Scientist: The target is a DUF488 domain-containing protein, possibly just one domain of it, with this sequence: MGIRIVRLGSERSPDEGPRIGTVRRPPRGVPRTEFARQNWYDLWYPNLAPSVETMKLGQQAGDAAKWQIFAKRFLAEMRQPDAARTIALLATLSHHANFSLGCYCQDESRCHRSILRTLLKDCQASILS
The starting design is a nanobody, and its residues are numbered straight along the chain: QVQLQESGGGLVQAGGSLRLSCAASGSISSIYLMGWYRQAPGKLRELVAAIYSSGSTDYADSVKGRFTISRDNAKNTVYLQMNSLKAEDTAVYYCNAVEISRGDLYDYWGQGTQVTVSS

Co-folded model of the target and the binder:
Amino acid sequence: MGIRIVRLGSERSPDEGPRIGTVRRPPRGVPRTEFARQNWYDLWYPNLAPSVETMKLGQQAGDAAKWQIFAKRFLAEMRQPDAARTIALLATLSHHANFSLGCYCQDESRCHRSILRTLLKDCQASILS
Amino acid sequence: QVQLQESGGGLVQAGGSLRLSCAASGSISSIYLMGWYRQAPGKLRELVAAIYSSGSTDYADSVKGRFTISRDNAKNTVYLQMNSLKAEDTAVYYCNAVEISRGDLYDYWGQGTQVTVSS
Repeated sequence: MGIRIVRLGSERSPDEGPRIGTVRRPPRGVPRTEFARQNWYDLWYPNLAPSVETMKLGQQAGDAAKWQIFAKRFLAEMRQPDAARTIALLATLSHHANFSLGCYCQDESRCHRSILRTLLKDCQASILS
Repeated sequence: QVQLQESGGGLVQAGGSLRLSCAASGSISSIYLMGWYRQAPGKLRELVAAIYSSGSTDYADSVKGRFTISRDNAKNTVYLQMNSLKAEDTAVYYCNAVEISRGDLYDYWGQGTQVTVSS
């Protein structure tokens, strides 16, 4: 049982479970009825996505030094009660269910889902991939 | 908690090559990326190259095509291969590691290794 950290739109694993979109906006140009069929997500959960202000920093981060500024801001946002409690909840459930979290970026290392992976590990989540 | 040990610096003629190494030890499981910065006298420290846990890389424009960063995950060591060295590459090179743990981001720095490029 465990969590997979995925790119939204990628092929599903056979036992992946529900795919949670930790994104602020839906996929561009896709009807809502196609989100699940096209492997975007089954559930929209923007509370674990960067704020609009923090997204702008991430979009402008052209190197590792600027990426660190984005990461510090996102970490501060994830310490707020609703986000922190959700992360703890998901970490607990990961021992009893399969599900995935994702965002759109191609490279996980440059995306907030890599930070979510670390936060879930800190809460003793079962992480499959 | 993370200790970084650089090696490989020295004196080299313009056009030559050097390879820098940085070995990470201690509590290394949460290291997110590693890289190299450099600082020449009278200048600000600048990013030279970085490698993310995914293997993705960043390079400063001034070193693209000449420098290559790589990582040996088994040894927790990063390398900077520096080819076609120029006088302007003369600087102290610092290894950097970035850890994300316990909800925060932490920087670790080596002591630096001098690279001197003579004409």
How does it sit on the target?

Colleague: Mostly through its three CDRs. In CDR1, Tyr32 lies against target Trp67, Ser109 and Ser114, and Leu33 touches Ala64. In CDR2, Tyr52 covers target Ala64, Ser109 and Arg110, Ser54 hydrogen-bonds to Asp107 and Ser109, and Asp58 forms a salt bridge with Arg110. In CDR3, Ile100 reaches target Trp67, Leu75 and Thr118, Leu105 rests on Gln68 and Lys72, and Asp104 pairs with Arg79. All of this, poses and outcomes alike, comes from a structure prediction model; no experiment has checked it.

Scientist: The first candidate changes two neighbors in CDR2, Y52I and S53T. What happens?

Colleague: The pair is expected to hurt badly, so the starting design remains the parent. Tyr52 covers target Ala64, Ser109 and Arg110, and Ser53 hydrogen-bonds to Ser109. With Ile52 and Thr53, the model finds no dependable placement for the binder. Isoleucine lacks tyrosine's broad aromatic ring, which may matter here, but the two replacements can't be separated.

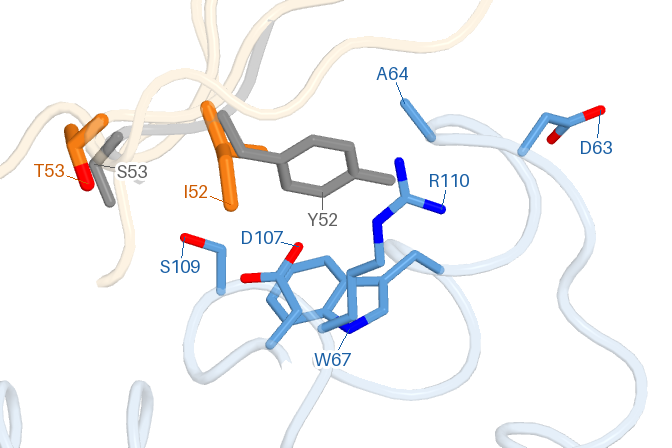
Close-up of Y52I and S53T, laid onto the earlier design's pose, with the old side chains in gray, the new ones in orange and target residues Asp63, Ala64, Trp67, Asp107, Ser109 and Arg110 in blue. Each close-up shows one of several predicted models, with close polar atoms joined by dashes; the text goes by what most predictions agree on, which may be fewer bonds.

Scientist: Next is E99V, a single replacement in CDR3. Does losing that negative charge matter?

Colleague: It is predicted to be neutral, and the parent is unchanged. Neither Glu99 nor Val99 keeps a steady contact with the target, so there is probably little at this position to gain or lose.

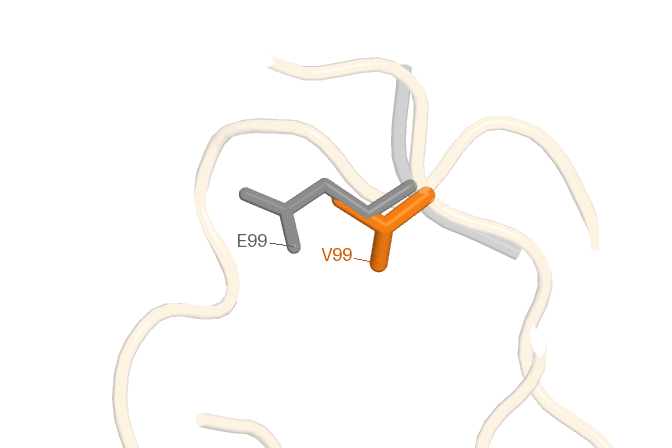
Close-up of E99V, with no target residue close enough to be drawn.

Scientist: The next candidate pairs D104R with D107Q, both late in CDR3. How does it compare?

Colleague: This one is expected to enhance affinity, and it becomes the new parent. The contacts don't explain why. Asp104 has a salt bridge with target Arg79, whereas Arg104 lies along that same arginine, placing two positive charges close together. Gln107 merely grazes target Gln68 and Lys72, much as Asp107 grazes Gln68. The credit belongs to the pair, since neither replacement is tried alone.

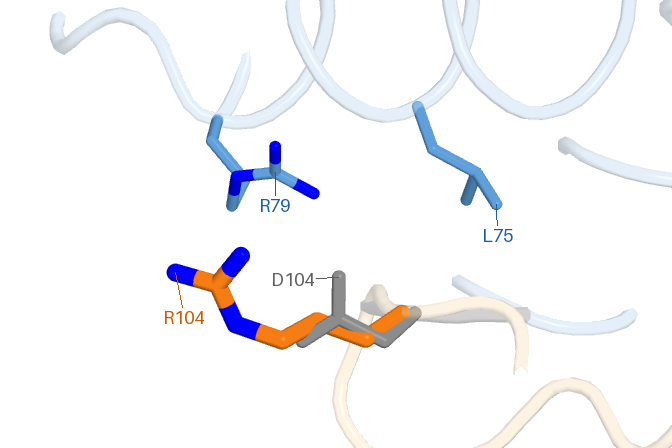
Close-up of D104R with target residues Leu75 and Arg79.

Scientist: On that parent, S54Y in CDR2 comes together with V98F in CDR3. What do two larger aromatic residues do?

Colleague: Together they are predicted to be strongly deleterious, and the parent stays. Ser54 hydrogen-bonds to target Ser109; Tyr54 turns to Arg117 instead, with a hydrogen bond and packing. Phe98 still rests on target Gln68, as Val98 does. Elsewhere, the binder's Tyr37 loses Ala65 and its Ile100 loses Trp67. Tyrosine may simply be too bulky for a spot that suits a small serine, though V98F could share the blame.

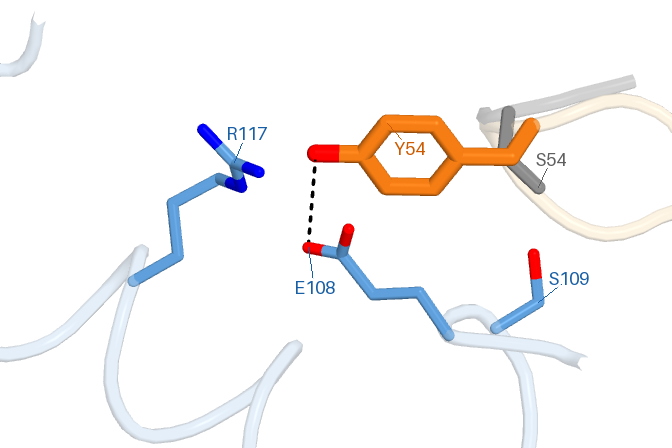
Close-up of S54Y with target residues Glu108, Ser109 and Arg117.

Scientist: Now Y52S, with nothing else altered. How does position 52 respond?

Colleague: A large loss of affinity is expected, and the parent holds. In this parent, Tyr52 lies across target Ala64, Trp67, Ser109 and Arg110. Once it is serine, the predicted binding position is no longer reliable. Here the replacement stands alone, so the loss belongs to position 52. Serine is small and has no ring, and probably can't cover the surface that tyrosine does.

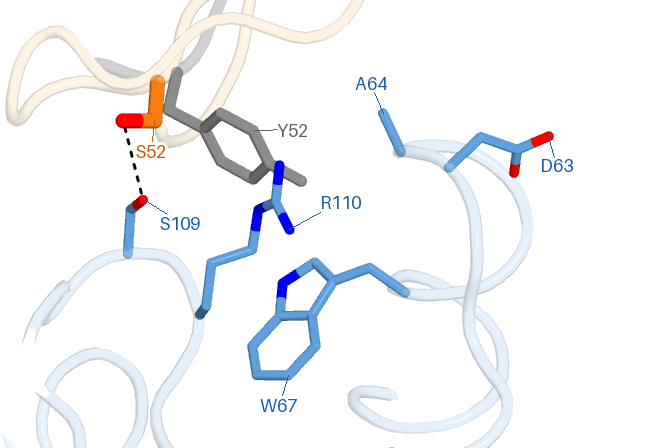
Close-up of Y52S with target residues Asp63, Ala64, Trp67, Ser109 and Arg110.

Scientist: What about R104M and L105I, side by side in CDR3?

Colleague: They are expected to hurt, so neither is kept. Arg104 lies against target Arg79, while Met104 only brushes Arg79 and Leu75. Leu105 sits on target Gln68 and Lys72; Ile105 gives up Gln68 and turns toward Ala71, Lys72 and Leu75. The binder's Leu33 also loses Trp67. The weaker contact at 104 is one plausible cause, but the pair doesn't show which replacement costs more.

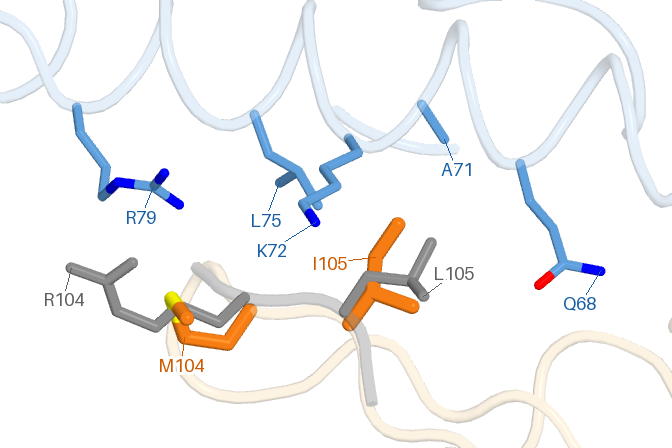
Close-up of R104M and L105I with target residues Gln68, Ala71, Lys72, Leu75 and Arg79.

Scientist: Then V98Y and G103I, again both in CDR3. Does the added bulk pay off?

Colleague: No, the combination is predicted to be deleterious, and the parent carries on. Gly103 offers only a backbone hydrogen bond to target Arg79. Ile103 keeps that bond and adds packing on Leu75, Met78, Arg79 and Leu119. Tyr98 stays on Gln68, as valine does. Meanwhile, the binder's Leu33 and Ile100 both lose Trp67, and Tyr37 loses Ala65. Those losses may outweigh the gains, but the contacts don't settle it, nor do they say which replacement is at fault.

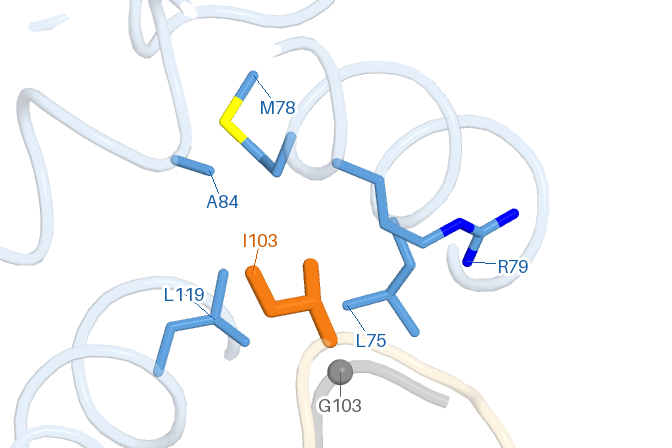
Close-up of G103I with target residues Leu75, Met78, Arg79, Ala84 and Leu119.

Scientist: The following candidate has G103R and R104D, so position 104 returns to aspartate. Where does that lead?

Colleague: To a predicted drop in affinity, which leaves the parent in place. Arg103 keeps the backbone hydrogen bond to target Arg79. Asp104 now forms a salt bridge with Lys72, and the neighboring Arg102 packs on Asp122 and Cys123. Against that, Leu33 and Ile100 lose Trp67, and Leu105 loses Lys72. The new salt bridge apparently doesn't make up for the lost packing, though the two replacements remain entangled.

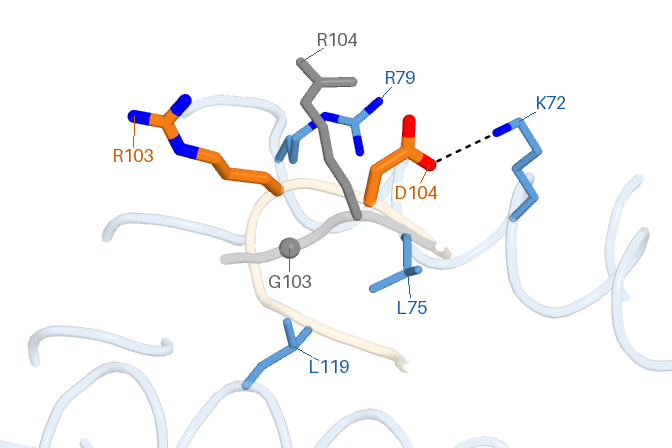
Close-up of G103R and R104D with target residues Lys72, Leu75, Arg79 and Leu119.

Scientist: Two tyrosines next: L33Y in CDR1 and D58Y in CDR2. What do they do?

Colleague: As a pair they are expected to reduce affinity sharply, and the parent is retained. Tyr33 keeps Leu33's packing on target Ala64 and Trp67 and adds contacts with Gln68, including a hydrogen bond. Asp58, however, has a salt bridge with Arg110 and a side-chain hydrogen bond to the backbone of Ala64. Tyr58 has neither and just packs on Gly62 and Asp63. Tyrosine carries no negative charge to pair with Arg110, which is the likelier problem, although L33Y isn't cleared.

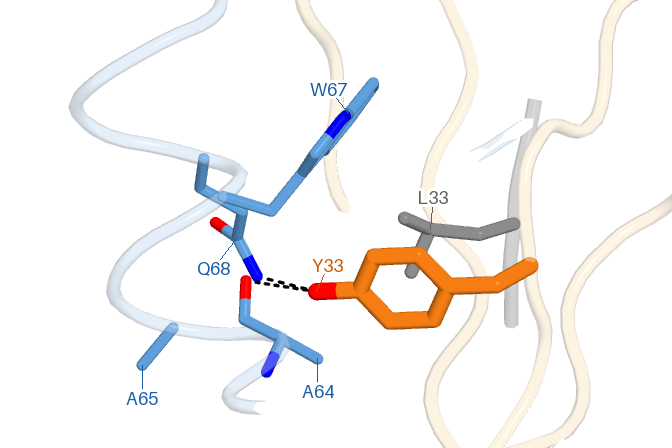
Close-up of L33Y with target residues Ala64, Ala65, Trp67 and Gln68.

Scientist: And G103Y alone, at the tip of CDR3?

Colleague: It is predicted to be beneficial and becomes the new parent. Gly103 has no side chain to offer; Tyr103 packs on target Met78, Arg79, Ala84, Ile87 and Leu119, and the backbone hydrogen bond to Arg79 survives. There is some cost elsewhere, as Leu33 loses Ala64 and Tyr32 trades its packing on Trp67 for a hydrogen bond. The likely reason for the gain is that a large aromatic ring covers a mostly nonpolar patch that glycine leaves open.

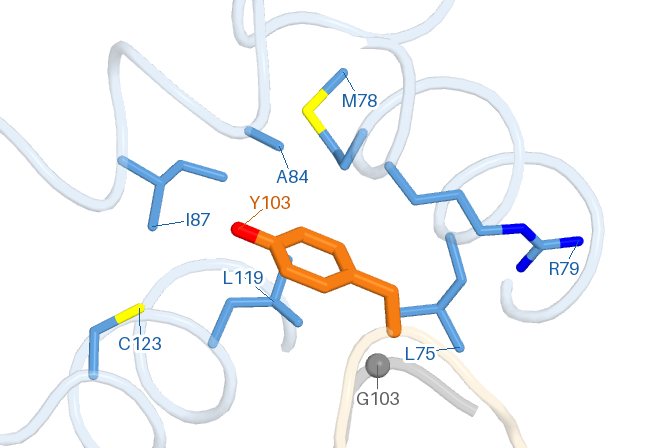
Close-up of G103Y with target residues Leu75, Met78, Arg79, Ala84, Ile87, Leu119 and Cys123.

Scientist: Building on that, Y32H in CDR1 is combined with E99V in CDR3. What changes?

Colleague: Affinity is expected to improve again, and this candidate takes over as the parent. Tyr32 hydrogen-bonds to target Trp67 and Ser114 and packs on Ser114 and Ile115. His32 keeps the packing on Ser114 and hydrogen-bonds to Thr118 instead. Leu33 now packs on Ala64 and Trp67, and Tyr52 gains a hydrogen bond to the backbone of Ala64. Position 99 still has no steady contact, and E99V alone is neutral in an earlier parent, so Y32H is the likelier source of the gain. Perhaps the smaller histidine lets its neighbors settle closer.

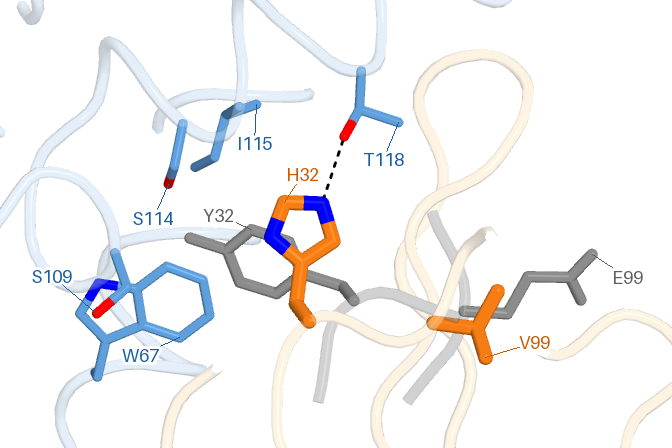
Close-up of Y32H and E99V with target residues Trp67, Ser109, Ser114, Ile115 and Thr118.

Scientist: S53R and T57Y come next, both in CDR2. Do the longer side chains find anything?

Colleague: Little that counts: the pair is predicted to be neutral, and the parent is kept. Arg53 only skims target Ser109 and Thr118. Tyr57 holds the same backbone hydrogen bond to Arg110 as Thr57. Because that bond doesn't come from the side chain, swapping the side chain plausibly costs little. Other contacts shift both ways: His32 picks up Trp67, while Arg104 leaves Arg79.

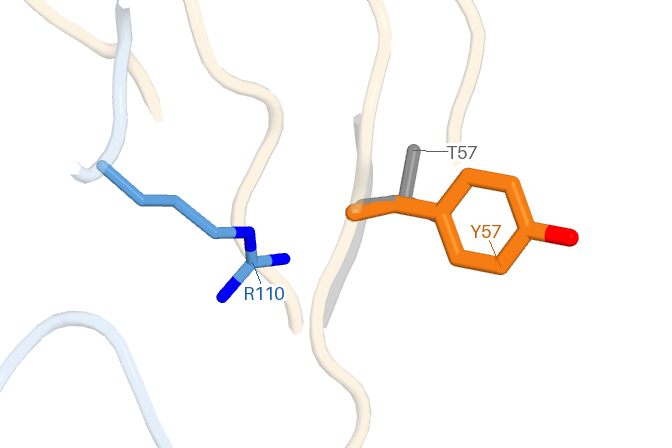
Close-up of T57Y with target residue Arg110.

Scientist: What if Y52M and D58L are made together, still in CDR2?

Colleague: They are expected to hurt severely, and the parent remains. Tyr52 spans target Ala64, Trp67, Ser109 and Arg110, but Met52 reaches only Ser109 and Ser114. Leu58 loses the salt bridge with Arg110 and the hydrogen bond to the backbone of Ala64. Ser54 also loses its hydrogen bonds to Asp107 and Ser109. A nonpolar leucine can't replace aspartate's charge, and methionine has no ring, so both replacements probably contribute.

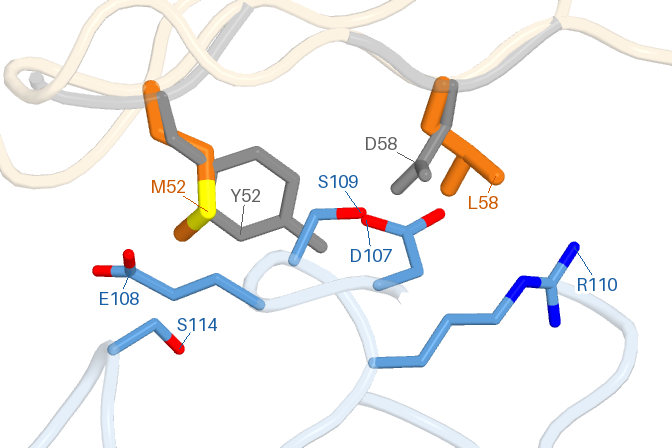
Close-up of Y52M and D58L, with the old binder laid onto the new pose and target residues Asp107, Glu108, Ser109, Arg110 and Ser114.

Scientist: And Y52E with T57W, which puts a large aromatic residue nearby?

Colleague: The pair is predicted to be highly deleterious, so the parent is untouched. Trp57 makes many contacts, packing on target Asp63, Ala64, Trp67 and Arg110 and hydrogen-bonding to Ser109. But Glu52 keeps only Ser109, Leu33 loses Ala64, and Ser54 loses Asp107 and Ser109. An aromatic ring at 57 apparently doesn't stand in for one at 52, though T57W may do harm of its own.

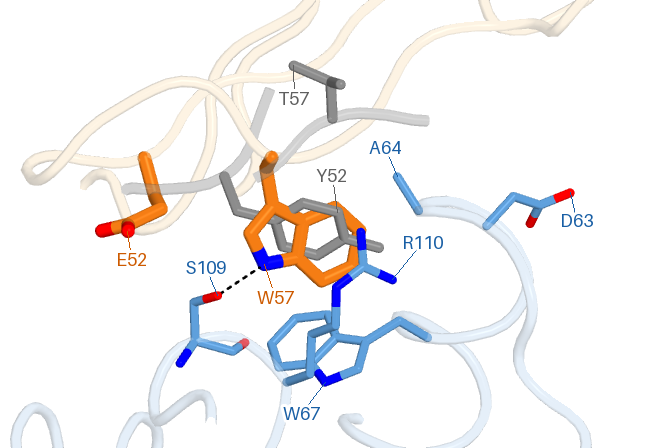
Close-up of Y52E and T57W with target residues Asp63, Ala64, Trp67, Ser109 and Arg110.

Scientist: Back in CDR3, how do Y103A and L105N fare?

Colleague: A large drop in affinity is expected, and the parent stands. Ala103 keeps the backbone hydrogen bond to target Arg79 and some packing there, but loses Met78, Ala84, Ile87 and Leu119. Asn105 hydrogen-bonds to Gln68 and still packs on Lys72. Alanine is probably too small to cover the nonpolar patch, though L105N may add to the loss.

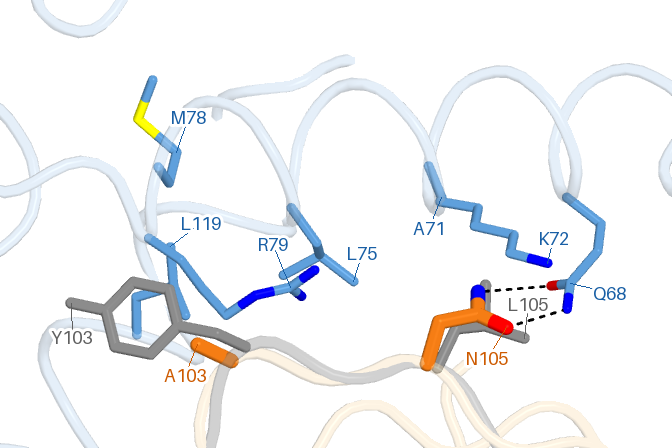
Close-up of Y103A and L105N with target residues Gln68, Ala71, Lys72, Leu75, Met78, Arg79 and Leu119.

Scientist: Which design is the overall best, then?

Colleague: The parent carrying Y32H, E99V, G103Y, D104R and D107Q. Its predicted affinity is far better than the starting design's, and its modelled interface is confident. The full sequence is: QVQLQESGGGLVQAGGSLRLSCAASGSISSIHLMGWYRQAPGKLRELVAAIYSSGSTDYADSVKGRFTISRDNAKNTVYLQMNSLKAEDTAVYYCNAVVISRYRLYQYWGQGTQVTVSS

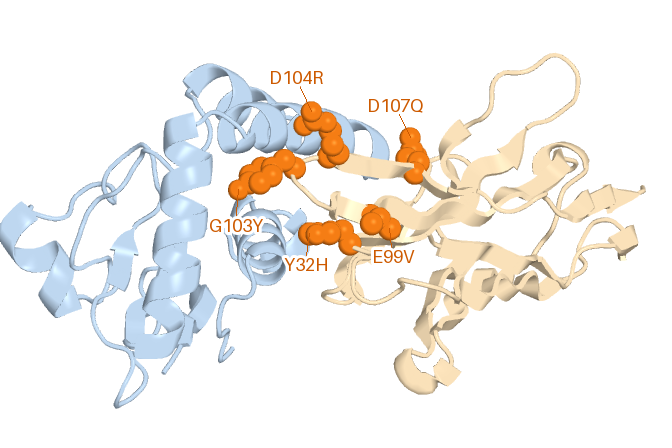
The whole final complex, with the target in pale blue, the binder in pale orange and the side chains that differ from the start as orange spheres.

Scientist: So what does this target want from a binder?

Colleague: The predictions most clearly favor tyrosine at binder position 52, spread over target Ala64, Trp67, Ser109 and Arg110. Serine alone fails there, and isoleucine, methionine and glutamate fail in pairs. Position 103 favors a large aromatic: tyrosine alone helps, while isoleucine, arginine and alanine all do worse, each with a partner.

Position 58 seems to need aspartate's negative charge for target Arg110, since tyrosine and leucine both lose the salt bridge, again in pairs. Position 54 probably wants a small, polar serine, and 33 and 105 a leucine, but every test of those three is paired. Histidine at 32 and arginine at 104 look favorable with similar doubt, and the contacts don't explain the arginine.

Positions 53, 57 and 99 look more forgiving, though not of everything: both S53T and T57W appear in losing pairs. The things to avoid are giving up the ring at 52, the charge at 58 or the bulk at 103, and assuming that new contacts elsewhere will make up for them.